The target is arsenate reductase from Gammaproteobacteria: MSVEVYGINNCDTVKKARRWLEQQQIEYRFHDFRKDGLEKSQLDEWCEQLGWQNVINRRSTSWRELDDETKQALNEAKAKQLMLNKPTLIKRPILNDGEQILNGFNEKAWEQVLR

The starting binder is a nanobody, numbered sequentially along its chain: EVQLVESGGGLVQPGRSLTLSCAASGFIVEYVAMGWYRQAPGKQRELVAAINQFRPKYADSVKGRFTISRDNAKNSIYLQMNSLRPEDTALYYCARLRGLRARGLPSYWGQGTQVTVSS

Predicted complex (target, then binder):
């Protein structure tokens, strides 16, 4: 079983998720968007599984910095371009346990998926 | 233990509607990918519809006619089948999937419920 966690190392929610995984003694690999990059194919998979609207983080500072014209003209193609250029727009963490993909840290959901 | 129990199958005329139900126990359906497969006589099982926490997905052959849904309070999924055709005749299975693309074999299967569409 391969547990992959994606995000940004200094994000509070990502830190909380990693502490929880370590407390549960669950082995995982962490992928940092800024250090390790982001592949287009990987973003495509997340948008397919989650829906692009659930992948883009509308509560981030990066979202608030976008102008209103960009926000109102948004579609899947434009959202993917924005997220590739600025991964801080991606809702984090993303969990992939080899079967399920989840975004955001929800302890109840992660516990059930990971045991 | 994980258990999936399908119900709602039957004999219906073409053009009619039918709702399948799947009650799950041993896990929470909200947090995992669930789906409906079907197997017509002499054919391979095929994924008809899937749903995870975030979105549904449908086979091209049923888009616009079938709707998958989830009731978290009843820990159940449903398949609403409208405008039924003779080629929809099959044994329908509820399954716990490996993601929304249903890569590989499902983790768990139900026993199936028969849907027969004939005049």
């Amino acid at each position: 079983m391969s547990v992959e966690v994606y995000g940004i190392n200094n994000c509070d929610t990502v830190k909380k998720a990693r502490r929880w995984l370590e407390q549960q003694q669950i082995e995982y690999r962490f992928h940092d968007f800024r250090k390790d990059g982001l592949e287009k194919s990987q973003l495509d998979e997340w948008c397919e599984q989650l829906g692009w609207q659930n992948v883009i983080n509308r509560r981030s500072t990066s979202w608030r910095e976008l102008d209103d014209e960009t926000k109102q003209a948004l579609n899947e193609a434009k959202a993917k371009q924005l997220m590739l250029n600025k991964p801080t727009l991606i809702k984090r963490p993303i969990l992939n346990d080899g079967e399920q993909i989840l975004n955001g840290f929800n302890e109840k959901a992660w516990e059930q998926v990971l045991r | 233990e994980v258990q999936l129990v399908e119900s709602g199958g039957g004999l219906v005329q073409p053009g009619r509607s039918l709702t399948l139900s799947c009650a799950a126990s041993g896990f929470i359906v909200e947090y995992v990918a669930m789906g409906w497969y079907r197997q017509a006589p002499g054919k391979q099982r095929e994924l008809v519809a899937a749903i995870n926490q975030f979105r549904p997905k449908y086979a091209d052959s049923v888009k616009g006619r079938f709707t998958i849904s989830r009731d978290n309070a009843k820990n159940s999924i449903y398949l609403q089948m409208n405008s039924l055709r003779p080629e929809d005749t099959a044994l329908y299975y509820c399954a716990r999937l490996r993601g929304l693309r249903a890569r590989g074999l499902p983790s768990y299967w139900g026993q199936g419920t028969q849907v027969t569409v004939s005049s």

All structures and changes in binding described here are predictions, not measurements.

Is binding worse or better with the binder edits tyrosine 31 to tryptophan, leucine 97 to threonine and arginine 98 to histidine? Neither; predicted binding is about the same. The model cannot reliably place either the starting design or this variant on the target, so there are no contacts to compare. The edits are dropped.

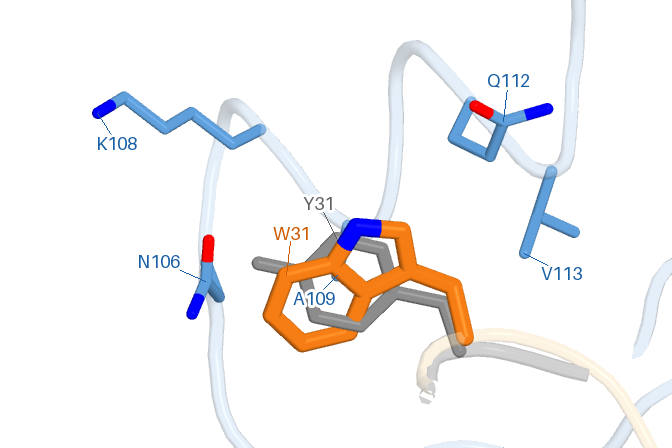
Tyrosine 31 to tryptophan, with the old side chain gray, the new one orange, and target residues including Lys108, Ala109 and Gln112 blue. Only one of the repeated predictions is pictured each time, with dashes for its possible hydrogen bonds; only those that persist from model to model count as bonds in the text.

Leucine 100 to isoleucine: good idea or bad idea for binding? Good idea; predicted affinity rises. The binder now takes a defined position, with Ile100 in its CDR3 loop resting against target Gln49. Isoleucine branches closer to the backbone than leucine, which may help steady the loop. This becomes the best design so far.

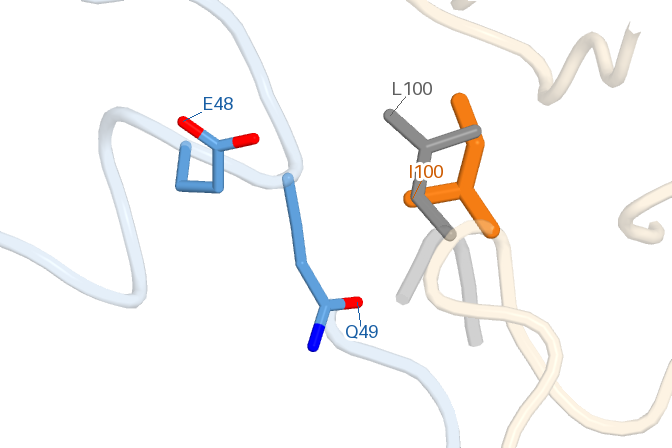
Leucine 100 to isoleucine, with target Glu48 and Gln49.

Should I expect phenylalanine 27 to leucine, tyrosine 31 to asparagine, alanine 33 to serine and arginine 98 to glycine to leave binding intact, or change it? Expect a large change for the worse. Beforehand, Tyr31 in CDR1 lies against target Lys108, Ala109 and Gln112, and Phe27 grazes that glutamine. The backbone of Ala33 hydrogen-bonds to target Gln100, and Arg98 touches target Glu99. The variant has no dependable placement. Removing an aromatic ring from the target helix may contribute, but no edit is isolated.

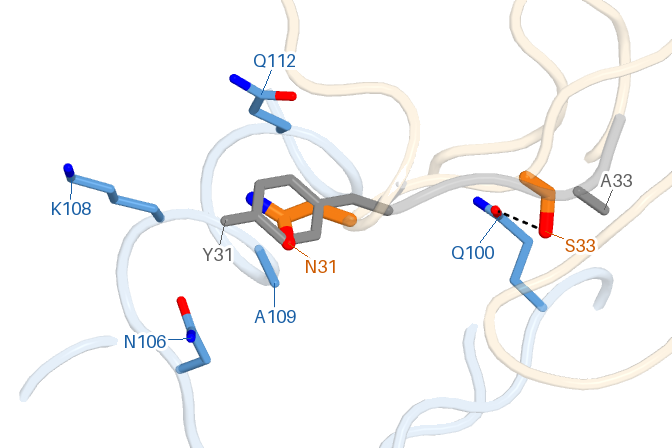
Tyrosine 31 to asparagine and alanine 33 to serine, with target Gln100, Lys108, Ala109 and Gln112.

What do tyrosine 31 to phenylalanine and arginine 101 to tyrosine do to affinity? They lower predicted affinity, and the binder's position becomes uncertain. Arg101 in CDR3 lies against target Glu45 and Glu48, forming a salt bridge with Glu45 that neutral tyrosine cannot make. That loss may matter, as may the hydroxyl removed from binder position 31.

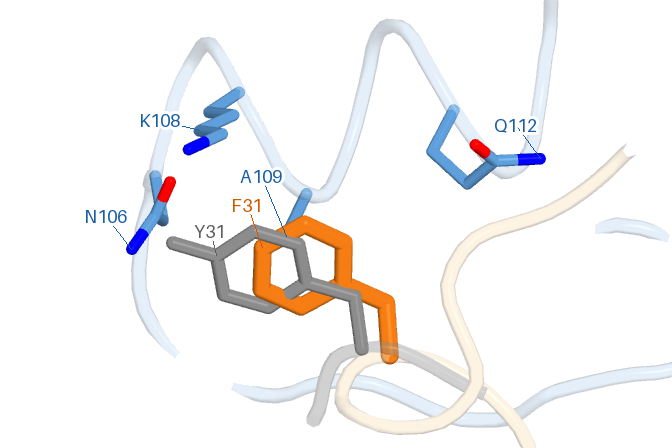
Tyrosine 31 to phenylalanine, with target Lys108, Ala109 and Gln112.

Is binding worse or better with phenylalanine 27 to asparagine, arginine 98 to serine and arginine 101 to methionine? Far worse, the model predicts, and no convincing complex emerges. Phe27 only brushes the target, whereas the arginines meet its Glu99, Glu45 and Glu48. Losing positive charge beside this acidic surface is a plausible cause.

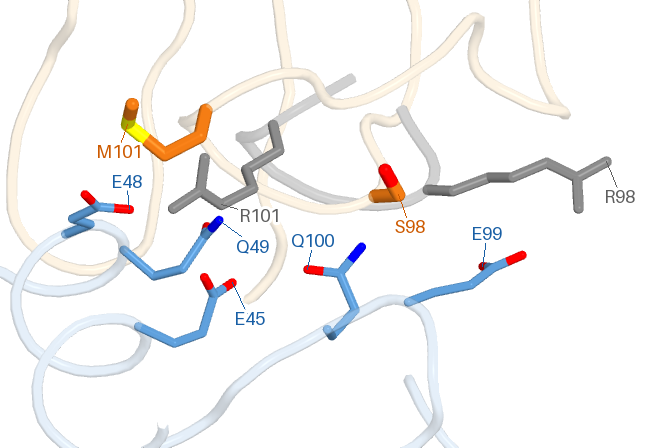
Arginine 101 to methionine and arginine 98 to serine, with target Glu45, Glu48 and Glu99.

Phenylalanine 54 to tyrosine: good idea or bad idea? Good idea; computed affinity rises. This CDR2 ring keeps its place against target Leu50, Asn54 and Leu102 and adds a hydrogen bond to the backbone of target Asn103. The hydroxyl probably explains the gain, supplying a polar bond while preserving the ring's hydrophobic fit. Although binder Arg101 no longer packs against target Glu45, the edit is carried forward.

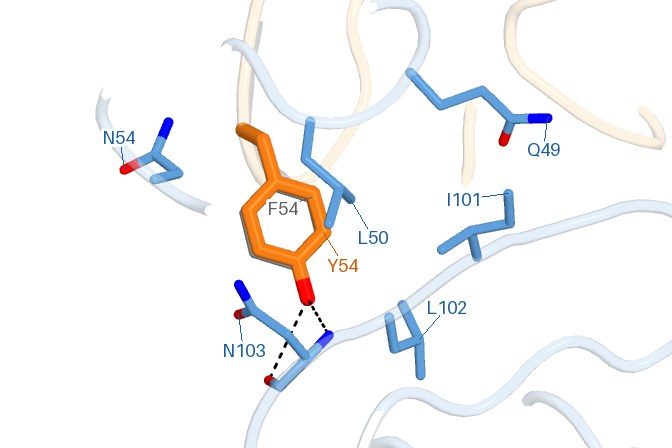
Phenylalanine 54 to tyrosine, with target Leu50, Asn54, Leu102 and Asn103.

Should I expect arginine 98 to valine to leave binding intact, or change it? Expect it to become far worse. Arg98 leans on target Glu99, and with valine the binder has no reliable position. In this setting, the loop seems to depend on arginine's reach or charge.

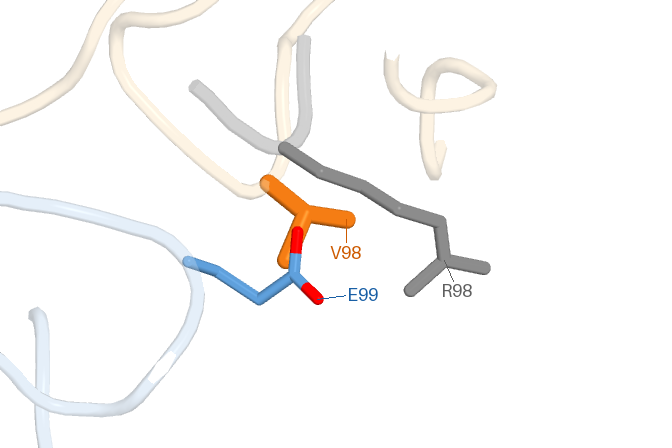
Arginine 98 to valine, with target Glu99.

What do isoleucine 28 to aspartate, valine 32 to isoleucine, arginine 55 to glutamine and arginine 103 to aspartate do to affinity? They lower it in the prediction. Asp28 keeps a backbone hydrogen bond to target Gln112, residue 32 shifts from target Gln112 to Val113, and Gln55 bonds to the target backbone at Gln49 as well as Glu48. Binder position 103 has no lasting contact either way. More hydrogen bonds appear elsewhere, so the contacts do not explain the decline. Making the binder more negative may be costly near the target's glutamates.

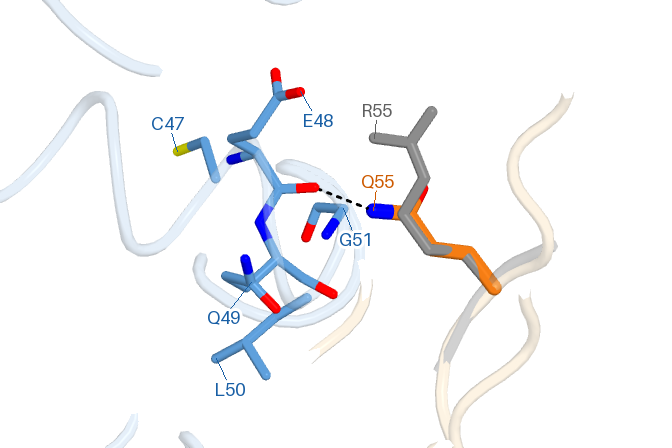
Arginine 55 to glutamine, with target Glu48, Gln49 and Leu50.

Is binding worse or better with valine 32 to isoleucine alone? Neither; modelled binding hardly moves. Both side chains sit against target Gln112, so the extra carbon apparently adds little. The best design so far keeps valine.

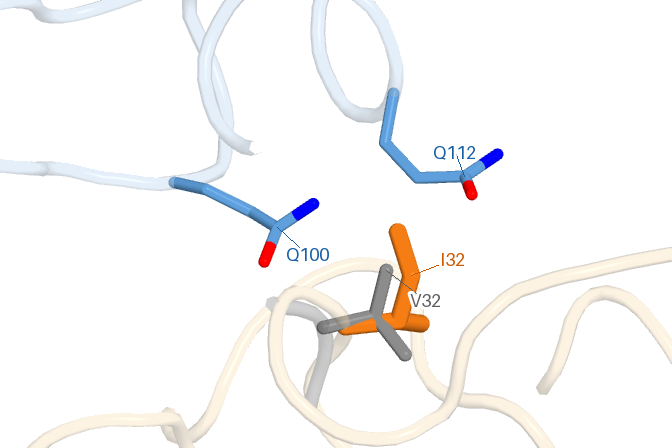
Valine 32 to isoleucine, with target Gln100 and Gln112.

Valine 32 to isoleucine, arginine 55 to glutamine, proline 56 to isoleucine and arginine 98 to valine: good idea or bad idea? Good idea; predicted affinity rises, and all four are kept. Residue 32 moves from target Gln112 to Gln100. Gln55 retains the bond to target Glu48's backbone, adds one to Gln49's and touches Gly51. Binder position 56 makes no stable contact, and Val98 still meets target Glu99.

Elsewhere, binder Arg96 gains a salt bridge to target Glu99, while the backbones of binder Leu97 and Gly99 bond to target Gln100 and Glu99, respectively. Salt bridges from Lys57 to target Glu48 and from Arg101 to target Glu45 disappear. The new CDR3 anchoring may explain why Val98, damaging alone, is tolerated here, but no single edit earns the credit.

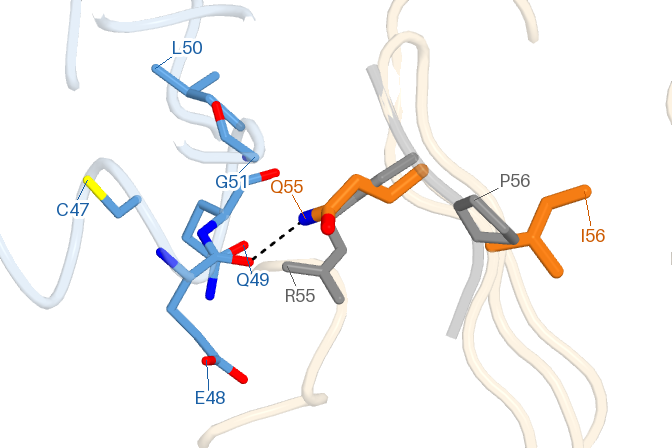
Arginine 55 to glutamine and proline 56 to isoleucine, with target Glu48, Gln49, Leu50 and Gly51.

Should I expect arginine 96 to tryptophan, leucine 97 to isoleucine and arginine 101 to histidine to leave binding intact, or change it? Expect a steep decline. Trp96 only skims the target where arginine forms a salt bridge with its Glu99. His101 trades a salt bridge with target Glu48 for a hydrogen bond, while Ile97 preserves the backbone bond to target Gln100. Lost charge pairing is the likeliest reason.

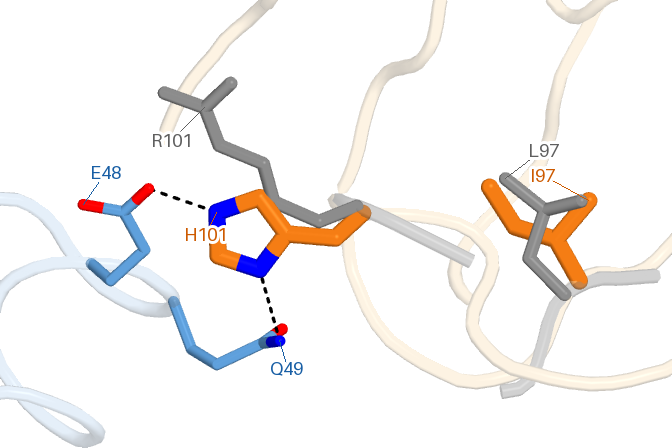
Arginine 101 to histidine and leucine 97 to isoleucine, with target Glu48 and Gln49.

What do isoleucine 32 to leucine, arginine 96 to asparagine, leucine 97 to threonine and arginine 101 to asparagine do to affinity? They sharply lower computed affinity. Residue 32 swaps target Gln100 for Gln112, and Thr97 keeps its backbone bond. Asn96 loses hold of target Glu99, as does binder Ser107, and Asn101 offers target Glu48 a hydrogen bond in place of a salt bridge. Again, neutral replacements for both arginines seem ill suited to the glutamates.

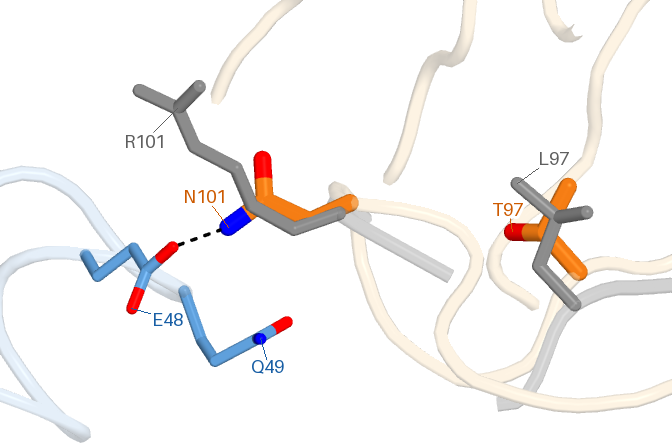
Arginine 101 to asparagine and leucine 97 to threonine, with target Glu48 and Gln49.

Is binding worse or better with valine 98 to histidine, glycine 99 to serine and isoleucine 100 to asparagine? Worse, by prediction. His98 still touches target Glu99, and Ser99 adds contacts with target Gln49, Gln100 and Ile101. However, Asn100 gives up isoleucine's packing and backbone bond with target Gln49, and binder Arg103 loses a salt bridge to target Glu45. These losses may outweigh the additions.

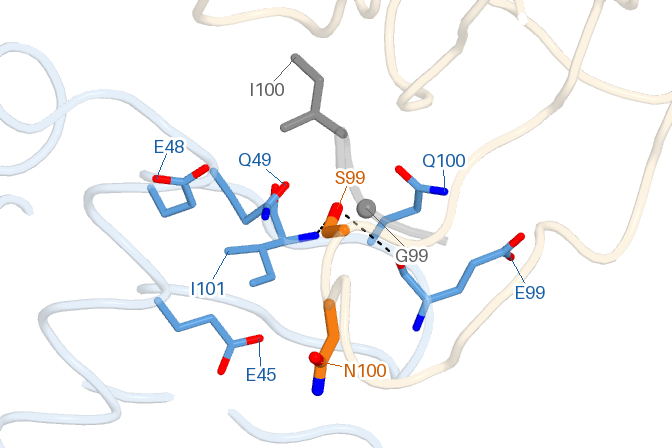
Glycine 99 to serine and isoleucine 100 to asparagine, with target Glu45, Gln49, Glu99, Gln100 and Ile101.

Glutamine 53 to methionine, arginine 101 to serine and proline 106 to alanine: good idea or bad idea? Good idea; modelled affinity rises, making this the best design so far. Met53, like glutamine, only brushes the target, and binder position 106 has no persistent contact. Ser101 forfeits the salt bridge to target Glu48, Arg103 loses its bridge to target Glu45, and Gln55 leaves target Leu50. Binder Lys57 gains a bond to target Glu48's backbone, but the contacts do not readily explain the improvement. Arg101 is dispensable here, which points toward Arg96 as the costlier loss when both are replaced.

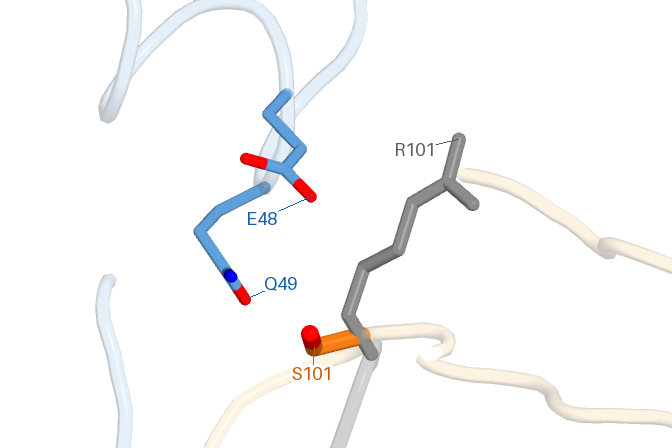
Arginine 101 to serine, with target Glu48 and Gln49.

Should I expect leucine 97 to lysine and leucine 105 to glycine to leave binding intact, or change it? Expect a change for the better; both edits are kept. Lys97 maintains the backbone bond to target Gln100, and binder position 105 has no steady partner before or after. Binder Arg103 regains its salt bridge to target Glu45. Added positive charge or a more flexible loop could be responsible.

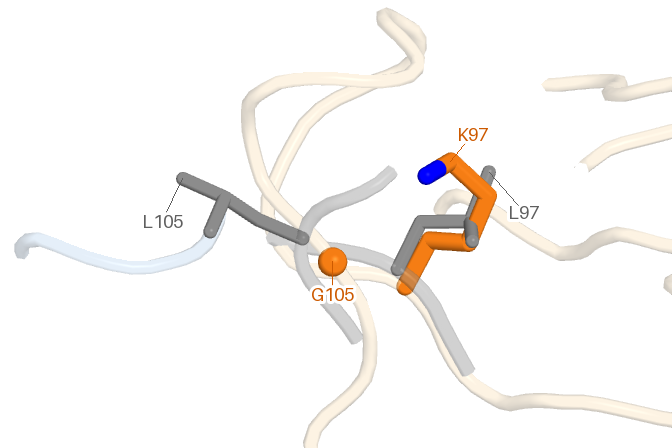
Leucine 97 to lysine and leucine 105 to glycine, with no target residue near enough to draw.

What does glutamine 55 to arginine do to affinity? It leaves predicted affinity about the same. The hydrogen bonds shift along the target backbone from Glu48 and Gln49 to Cys47 and Glu48, while binder Lys57 exchanges its bond to target Glu48's backbone for a salt bridge. Either side chain can apparently serve as the donor, and Gln55 stays.

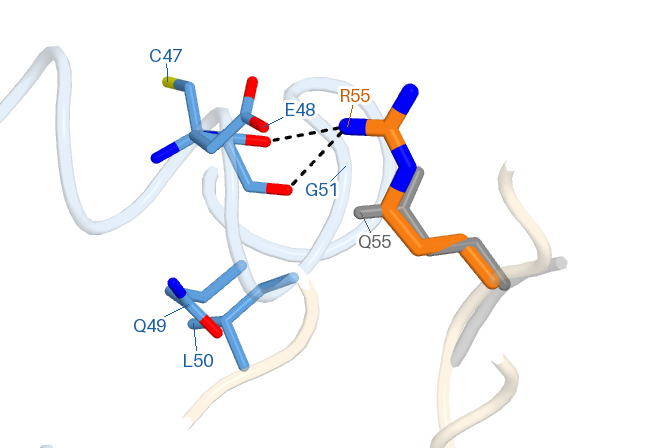
Glutamine 55 to arginine, with target Cys47, Glu48, Gln49 and Gly51.

The best design overall carries Ile32, Met53, Tyr54, Gln55, Ile56, Lys97, Val98, Ile100, Ser101, Gly105 and Ala106. It is predicted to bind far better than the start, with a confidently modelled interface.

Its sequence is: EVQLVESGGGLVQPGRSLTLSCAASGFIVEYIAMGWYRQAPGKQRELVAAINMYQIKYADSVKGRFTISRDNAKNSIYLQMNSLRPEDTALYYCARKVGISARGGASYWGQGTQVTVSS

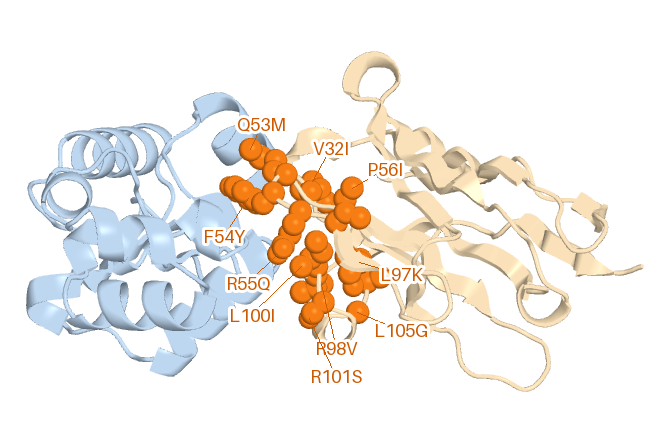
The whole final complex, with the target pale blue, the binder pale orange and side chains that differ from the start as orange spheres.

Against this target, the predictions favor well-placed positive charge in CDR3: Arg96 facing target Glu99 and, less decisively, Arg103 facing target Glu45 and Glu48. The backbones of binder residues 33, 97 and 99 grip target Glu99 and Gln100, while branched, hydrophobic Ile100 rests on target Gln49.

They also favor aromatic rings in the other loops. Tyr31 covers the target helix at Lys108, Ala109 and Gln112, and Tyr54 sits on target Leu50 and Leu102 while bonding to the backbone of target Asn103. Binder position 55 suits a hydrogen-bond donor, either glutamine or arginine.

The predictions argue against replacing Arg96, Tyr31 or Ile100 and against adding acidic residues, though these warnings rest on combined edits. They also discourage removing Arg98 unless another residue, such as Arg96, engages target Glu99.